A tyrosine on a loop just beyond a helix marked the site on this target, a KTSC domain-containing protein from Planococcaceae. The binder was a nanobody. All structures and binding effects described here were inferred by computation, not observed.

Target sequence: MKLEHIKEILQTVSFYNTVDITQTFSKEDTDHIIVKSVKNTGVLQMTFIQTGQVVFYQSIDQAAEAVEGNLNSSTLM

Starting nanobody: QVQLQESGGGLVQAGGSLRLSCAASGSTSSILDYGWYRQAPGKEREFVAAIFRYLPPLYADSVKGRFTISRDNAKNTVYLQMNSLKPEDTAVYYCAVRLRYRLGTLYWGQGTQVTVSS

Structure prediction before any mutation:
């Protein structure tokens, strides 16, 4: 998935922050990241499923790089 | 730049249906997403539904299961099918768009009145 596509999705989730949006990013039909907006703030809450880590991003660019890095990292297991 | 024309509003009895249309013209390639909003007298404008390129359609909780947003890309037109209408749905309904060059703001249509009688 291209970085520009990821950015557009995250911008949309952040913009529509008065309703509940949950977006899942997947790799090879396996869910890796769950993203939602903190209600009324536009802050992105990201849950990294493999580690259980939850991280908050105020920057769309930083959030998008984290998504891209996670989906493109470690194709070997 | 972009012009939005809403149509399809009117008077309908509770339990009835209406279909709103929003026809876009001008620089329509700049449109990222379409939304429907509504404003009842004395209240603030509230989100109703949105349709996107990369996400499933989004609905306010008050209209889920009753309203459906859809698009016809050949006509640059977005629709709001409103079923099981309630008096609480009475409002002016506005079409709005996010533009690629103006993120963080909405460009609004003129609105169409929907009145649901008991």
């Amino acid at each position: 998935m291209k970085l520009e596509h990821i950015k557009e999705i995250l911008q949309t989730v952040s913009f529509y922050n008065t309703v509940d949006i949950t977006q899942t990013f997947s790799k090879e039909d396996t869910d890796h990241i769950i993203v939602k907006s903190v209600k009324n703030t536009g802050v992105l809450q990201m849950t990294f499923i493999q580690t259980g880590q939850v991280v908050f991003y105020q920057s769309i660019d930083q959030a998008a790089e984290a998504v891209e890095g996670n989906l493109n990292s470690s194709t070997l297991m | 730049q972009v012009q939005l024309q809403e149509s399809g509003g009117g008077l309908v009895q509770a339990g009835g249906s209406l279909r709103l249309s929003c026809a876009a013209s001008g620089s329509t390639s700049s449109i990222l997403d379409y939304g429907w909003y509504r404003q009842a007298p004395g209240k603030e404008r509230e989100f109703v539904a949105a349709i996107f390129r990369y996400l499933p359609p989004l609905y306010a909780d008050s209209v889920k299961g009753r309203f459906t947003i859809s698009r016809d890309n050949a006509k640059n037109t977005v629709y709001l099918q409103m079923n099981s209408l309630k008096p609480e749905d009475t409002a002016v309904y506005y079409c709005a768009v996010r533009l690629r060059y103006r993120l963080g703001t909405l460009y609004w249509g003129q609105g169409t009145q929907v009145t649901v009688s008991s």

Residues were numbered sequentially along each chain, not by an antibody convention. The target's tyrosine, Y16, lay against binder residues D33, F47, A50, F52 and L58. Nearby, CDR2 reached the target's helix at H5, E8, I9 and T12, while CDR3 met T12 and F15. Each variant was built on, and compared with, the best design so far, here called the template.

The first change, R98Y in CDR3, replaced an arginine that hydrogen-bonded to target T12 and lay against F15. Predicted binding went down. No reliable pose emerged, but tyrosine probably could not reproduce the flexible reach of arginine's polar tip.

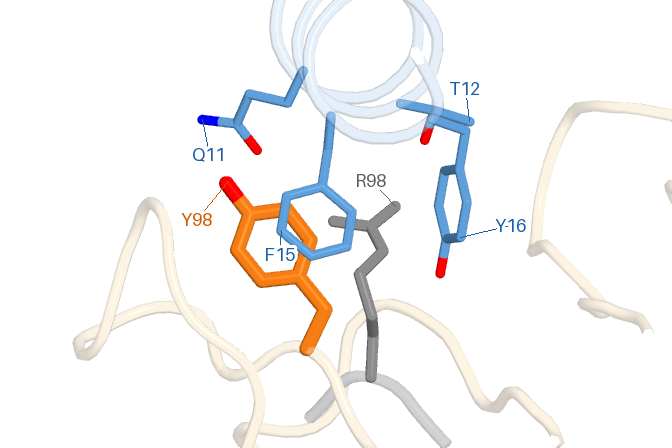
R98Y near target Q11, T12, F15 and Y16, with the old side chain gray, the new one orange and target residues blue. Each close-up shows one of several predicted models, with close polar atoms joined by dashes; a bond that most other predictions lack is treated as absent in the text.

L55N/L58V changed CDR2 leucines, the first resting on target T12 and Q23, the second on Y16, V19 and I21. Modelled recognition continued about unaltered. N55 hydrogen-bonded to Q23, V58 kept only I21, and binder F52 also reached I21. These gains may have offset the lost packing.

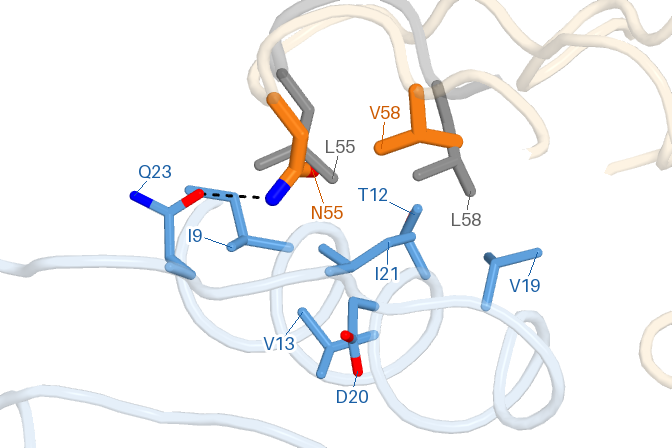
L55N/L58V near target I9, T12, V19, I21 and Q23.

L103P altered a CDR3 leucine that only grazed target Q11. This form was predicted to grip more tightly and became the template. P103 merely brushed Q11 and F15, but binder R98 now lay against Y16. Proline restricts the backbone, so it may have steadied the loop.

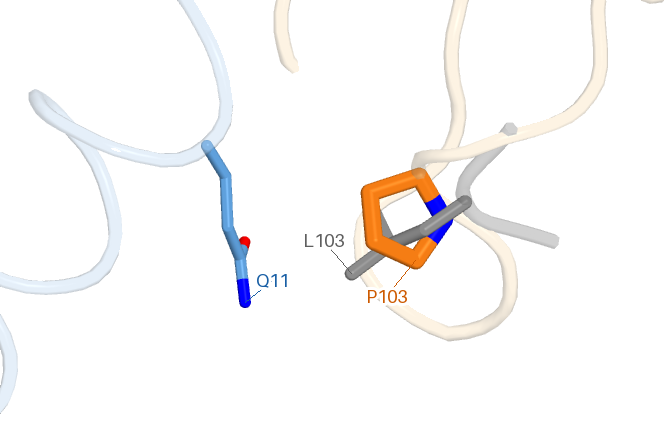
L103P beside target Q11.

L58K put lysine in place of the leucine covering target Y16, V19 and I21. The variant was computed to perform on par with the template. K58 left Y16 but lay along V19, D20 and I21, hydrogen-bonding to the D20 backbone, while binder F52 gained I21. The new contacts plausibly compensated in this setting.

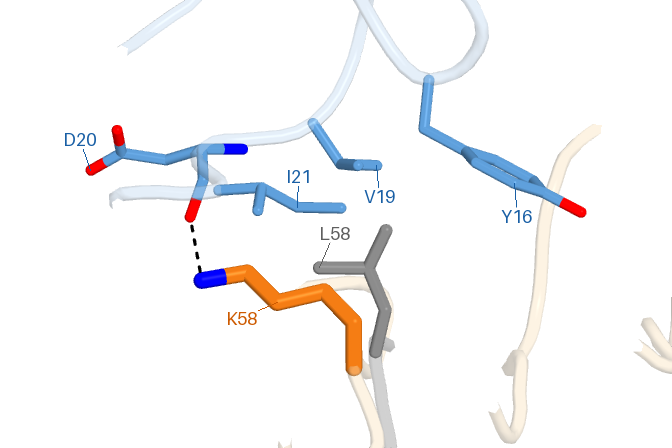
L58K among target Y16, V19, D20 and I21.

L106D changed the CDR3 leucine that rested on target F15. The binder was expected to hold more loosely. It had no dependable pose; a carboxylate against a phenyl ring would probably give up water and receive little in return.

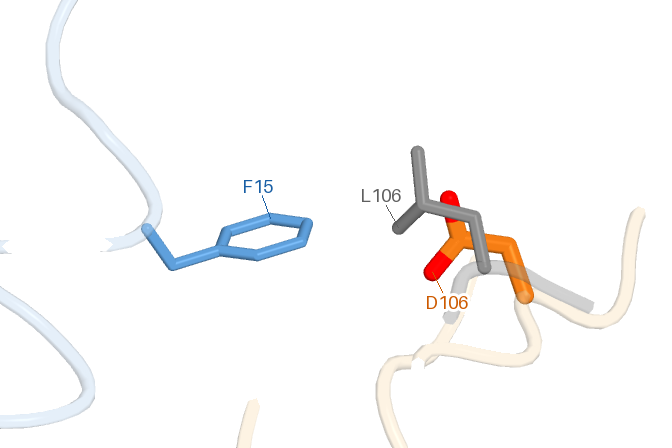
L106D beside target F15.

L55I exchanged the leucine then resting on target T12 for its isomer. Predicted binding was about as tight as the template's. I55 lightly touched I9, T12, I21 and Q23, and binder P103 settled against Q11. Either aliphatic shape seemed acceptable here.

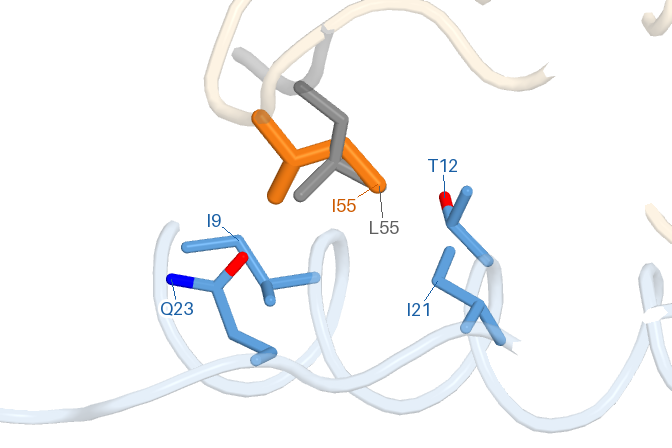
L55I near target I9, T12, I21 and Q23.

F52P removed a CDR2 ring that lay against target T12 and Y16. Computed binding went up, and the change was carried forward. P52 kept only T12, and binder R98 lost Y16. However, binder Y54 gained a hydrogen bond to E8, L55 reached I21, and P103 pressed on Q11. A compact, rigid residue may have let its neighbors seat better.

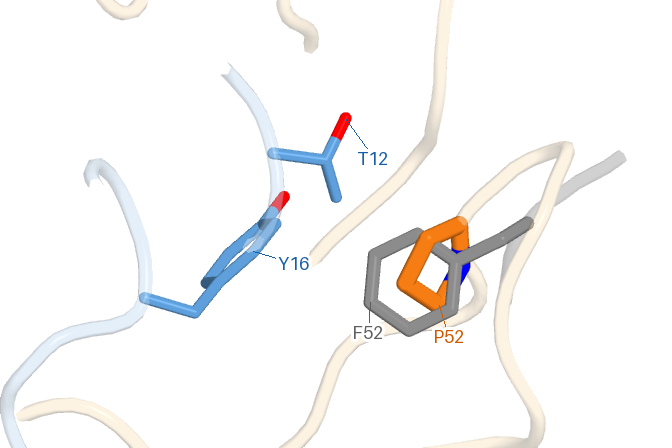
F52P beside target T12 and Y16.

L106Y placed an aromatic residue where leucine met target F15. Predicted recognition deteriorated. Y106 contacted F15 and Y16 and hydrogen-bonded to Y16, but binder R98 lost its packing against T12. The larger ring may have disturbed that arginine at a cost the new bond did not repay.

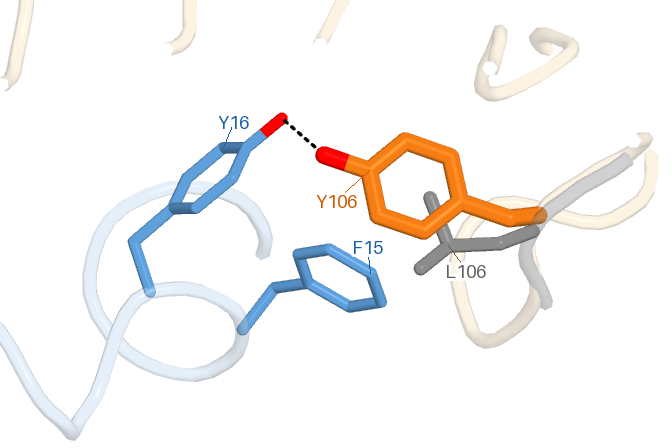
L106Y beside target F15 and Y16.

D33R replaced the CDR1 aspartate that touched and hydrogen-bonded to target Y16. This form was predicted to grip far less tightly. No trustworthy pose was found, and the long arginine probably lacked room beside the tyrosine.

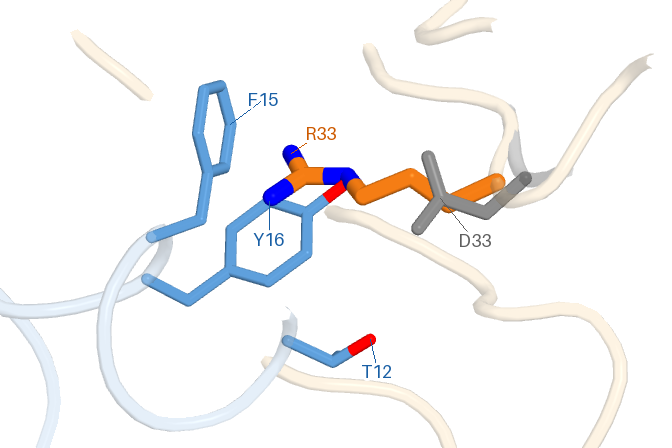
D33R, laid onto the earlier design's pose, near target T12, F15 and Y16.

Y59R changed a CDR2 tyrosine that just skimmed target V19. The variant performed about like the template in the predictions. R59 made the same faint contact, suggesting a position too peripheral for its chemistry to matter much.

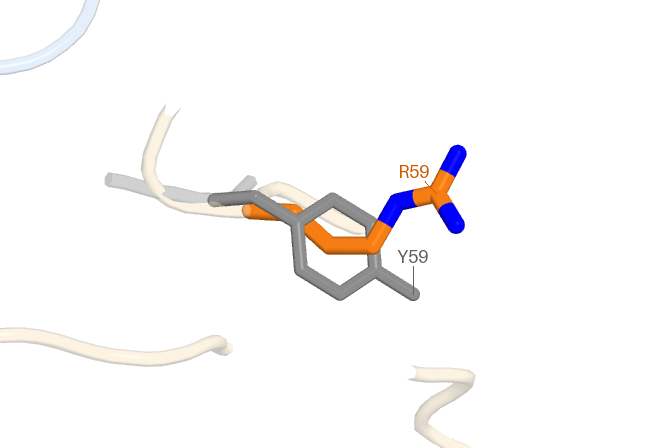
Y59R, with no target residue close enough to be drawn.

L58K was then made in the template containing P52, where the leucine still covered target Y16, V19 and I21. The expected grip was looser. K58 retained only I21, without the earlier backbone bond to D20. With F52 gone as well, little may have remained to compensate for leaving Y16, so tolerance of lysine appeared to depend on its surroundings.

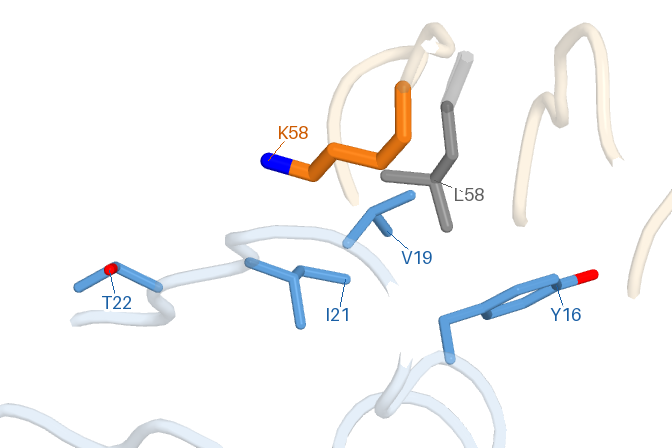
L58K near target Y16, V19, I21 and T22.

Y54L replaced the CDR2 tyrosine that lay across target H5, E8 and I9 and hydrogen-bonded to E8. The variant was modelled as binding more tightly and became the template. L54 rested on E8 and I9, binder R53 regained a salt bridge to E8 seen in the starting design, and L55 reached I9. A smaller nonpolar side chain probably fitted the helix while leaving the glutamate to arginine.

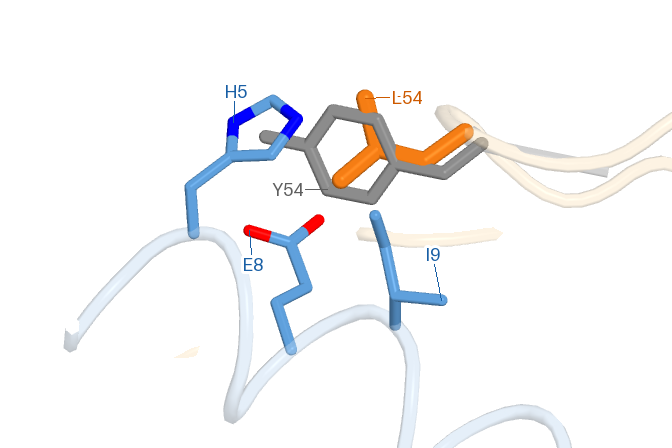
Y54L against target H5, E8 and I9.

L54N made that position polar, replacing the leucine on target E8 and I9. Predicted binding fell. N54 hydrogen-bonded to E8 and still touched I9, but binder L32 lost E8 and L55 lost I9. The hydrogen bond apparently could not replace the nonpolar packing around leucine.

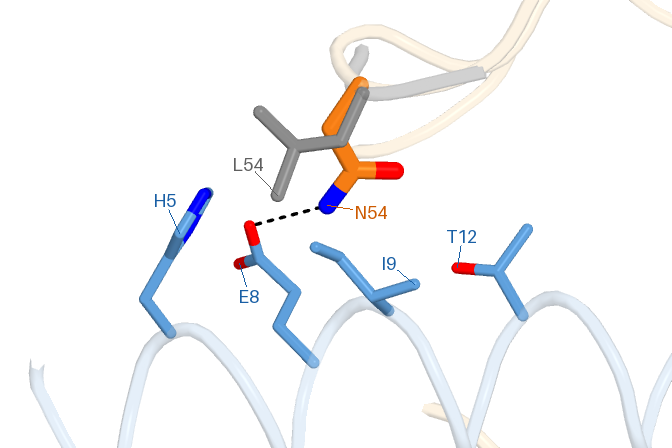
L54N near target H5, E8, I9 and T12.

D33Y/P103L changed the aspartate bonded to target Y16 and the proline resting on Q11. Computed recognition deteriorated sharply. There was no credible pose to inspect. Crowding at position 33 would agree with D33R, but the pair also undid a favorable proline, so the blame could not be apportioned.

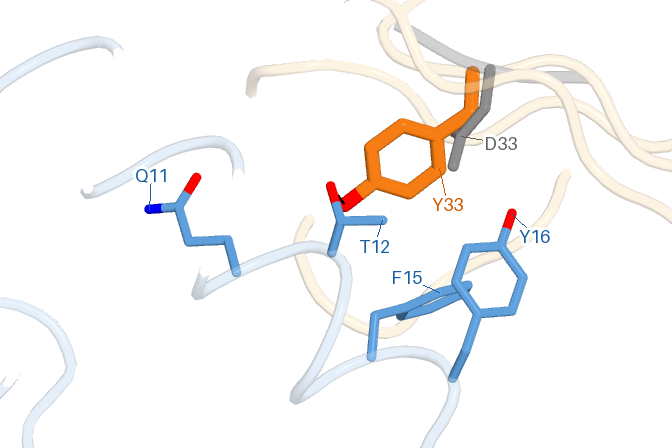
D33Y near target Q11, T12, F15 and Y16.

L54N/R98Y replaced the leucine on target E8 and I9 and the arginine on T12 and F15. This form was predicted to hold less tightly. N54 hydrogen-bonded to T12 and the E8 backbone, while Y98 kept only F15. The binder lost its R53 salt bridge and L32 contact with E8, along with P103's contact with Q11, and its D61 came near the like-charged target D20. Each change had also fared worse alone, so both may have contributed.

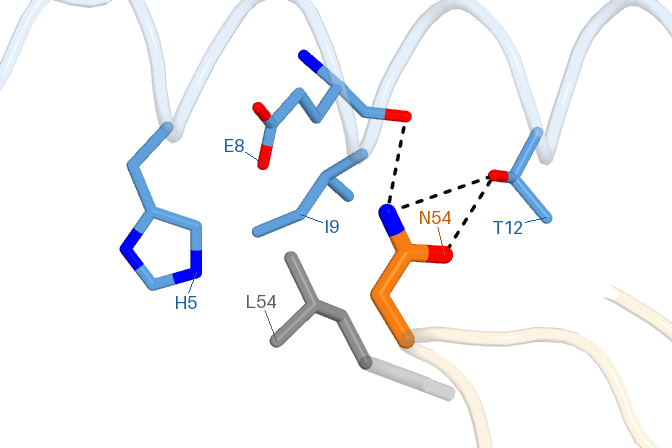
L54N near target H5, E8, I9 and T12.

D33S/L55I changed the aspartate bonded to target Y16 and the leucine now lying on I9, T12 and I21. The variant outperformed the template in the predictions, and both changes were kept. S33 and I55 preserved those contacts, and binder R98 returned to Y16. Serine may have supplied the hydrogen bond without the cost of burying a charge. L55I had been neutral on an earlier template, but D33S was never tested alone, so the credit stayed with the pair.

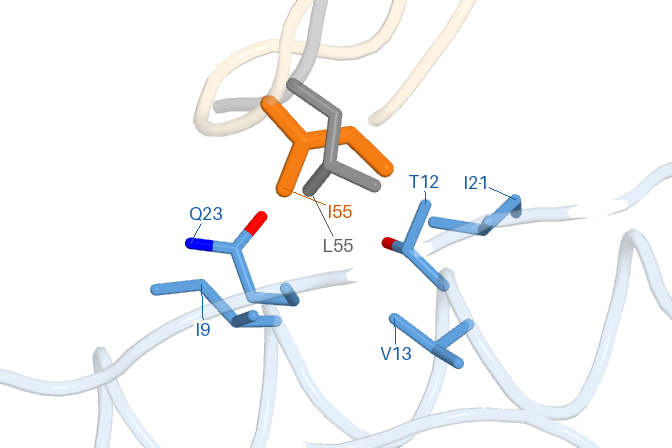
L55I among target I9, T12, V13, I21 and Q23.

Y34M altered a CDR1 tyrosine that only glanced off target Y16. Its expected grip was about the same as the template's. M34 made no lasting contact with the target, and there had probably been little to lose.

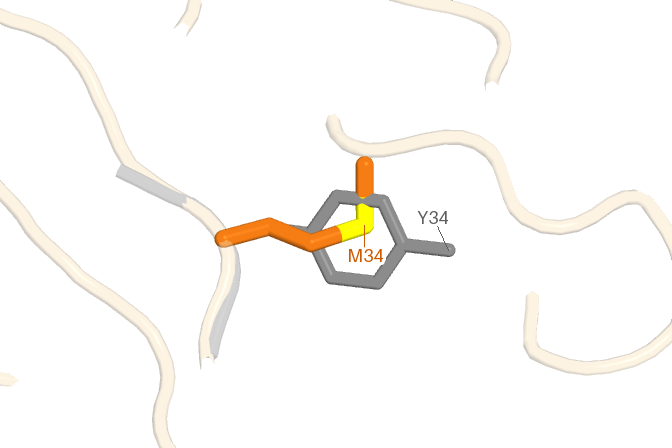
Y34M, with no target residue close enough to be drawn.

The best design overall carried D33S/F52P/Y54L/L55I/L103P. It was predicted to bind far better than the starting nanobody, with a confidently modelled interface.

Final nanobody: QVQLQESGGGLVQAGGSLRLSCAASGSTSSILSYGWYRQAPGKEREFVAAIPRLIPPLYADSVKGRFTISRDNAKNTVYLQMNSLKPEDTAVYYCAVRLRYRPGTLYWGQGTQVTVSS

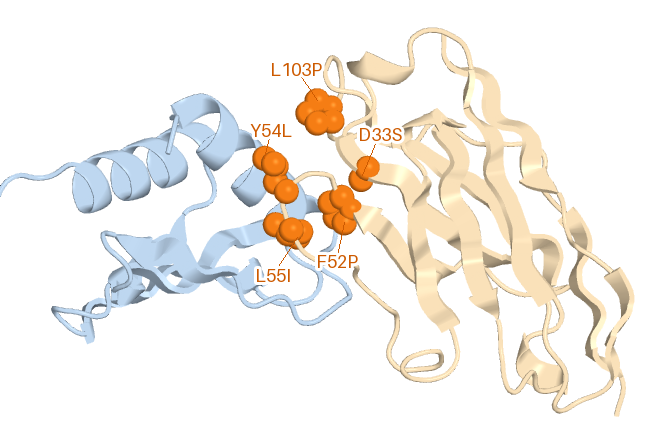
The final complex, with the target pale blue, the binder pale orange and side chains that differ from the start as orange spheres.

Around target Y16, the predictions favored a small hydrogen-bonding residue at binder position 33, with F47, A50 and L58 supplying a nonpolar surround and L58 extending to V19 and I21. Along the helix, they favored proline at 52 and aliphatic residues at 54 and 55, covering target H5, I9 and T12. Target E8 was met by salt bridges from binder R53 and R100 and packing from L32, though these positions were never varied. In CDR3, the preferred residues were R98, bonded to target T12 and lying on F15 and Y16, L106 on F15, and proline at 103.

The predictions argued against bulk at binder position 33, asparagine at 54, tyrosine at 98, aspartate or tyrosine at 106, and lysine at 58 once P52 was present. The changes tried at 34 and 59 mattered little. A new hydrogen bond was not by itself enough for a predicted gain, and the favored changes were those accompanied by added contacts from neighboring residues.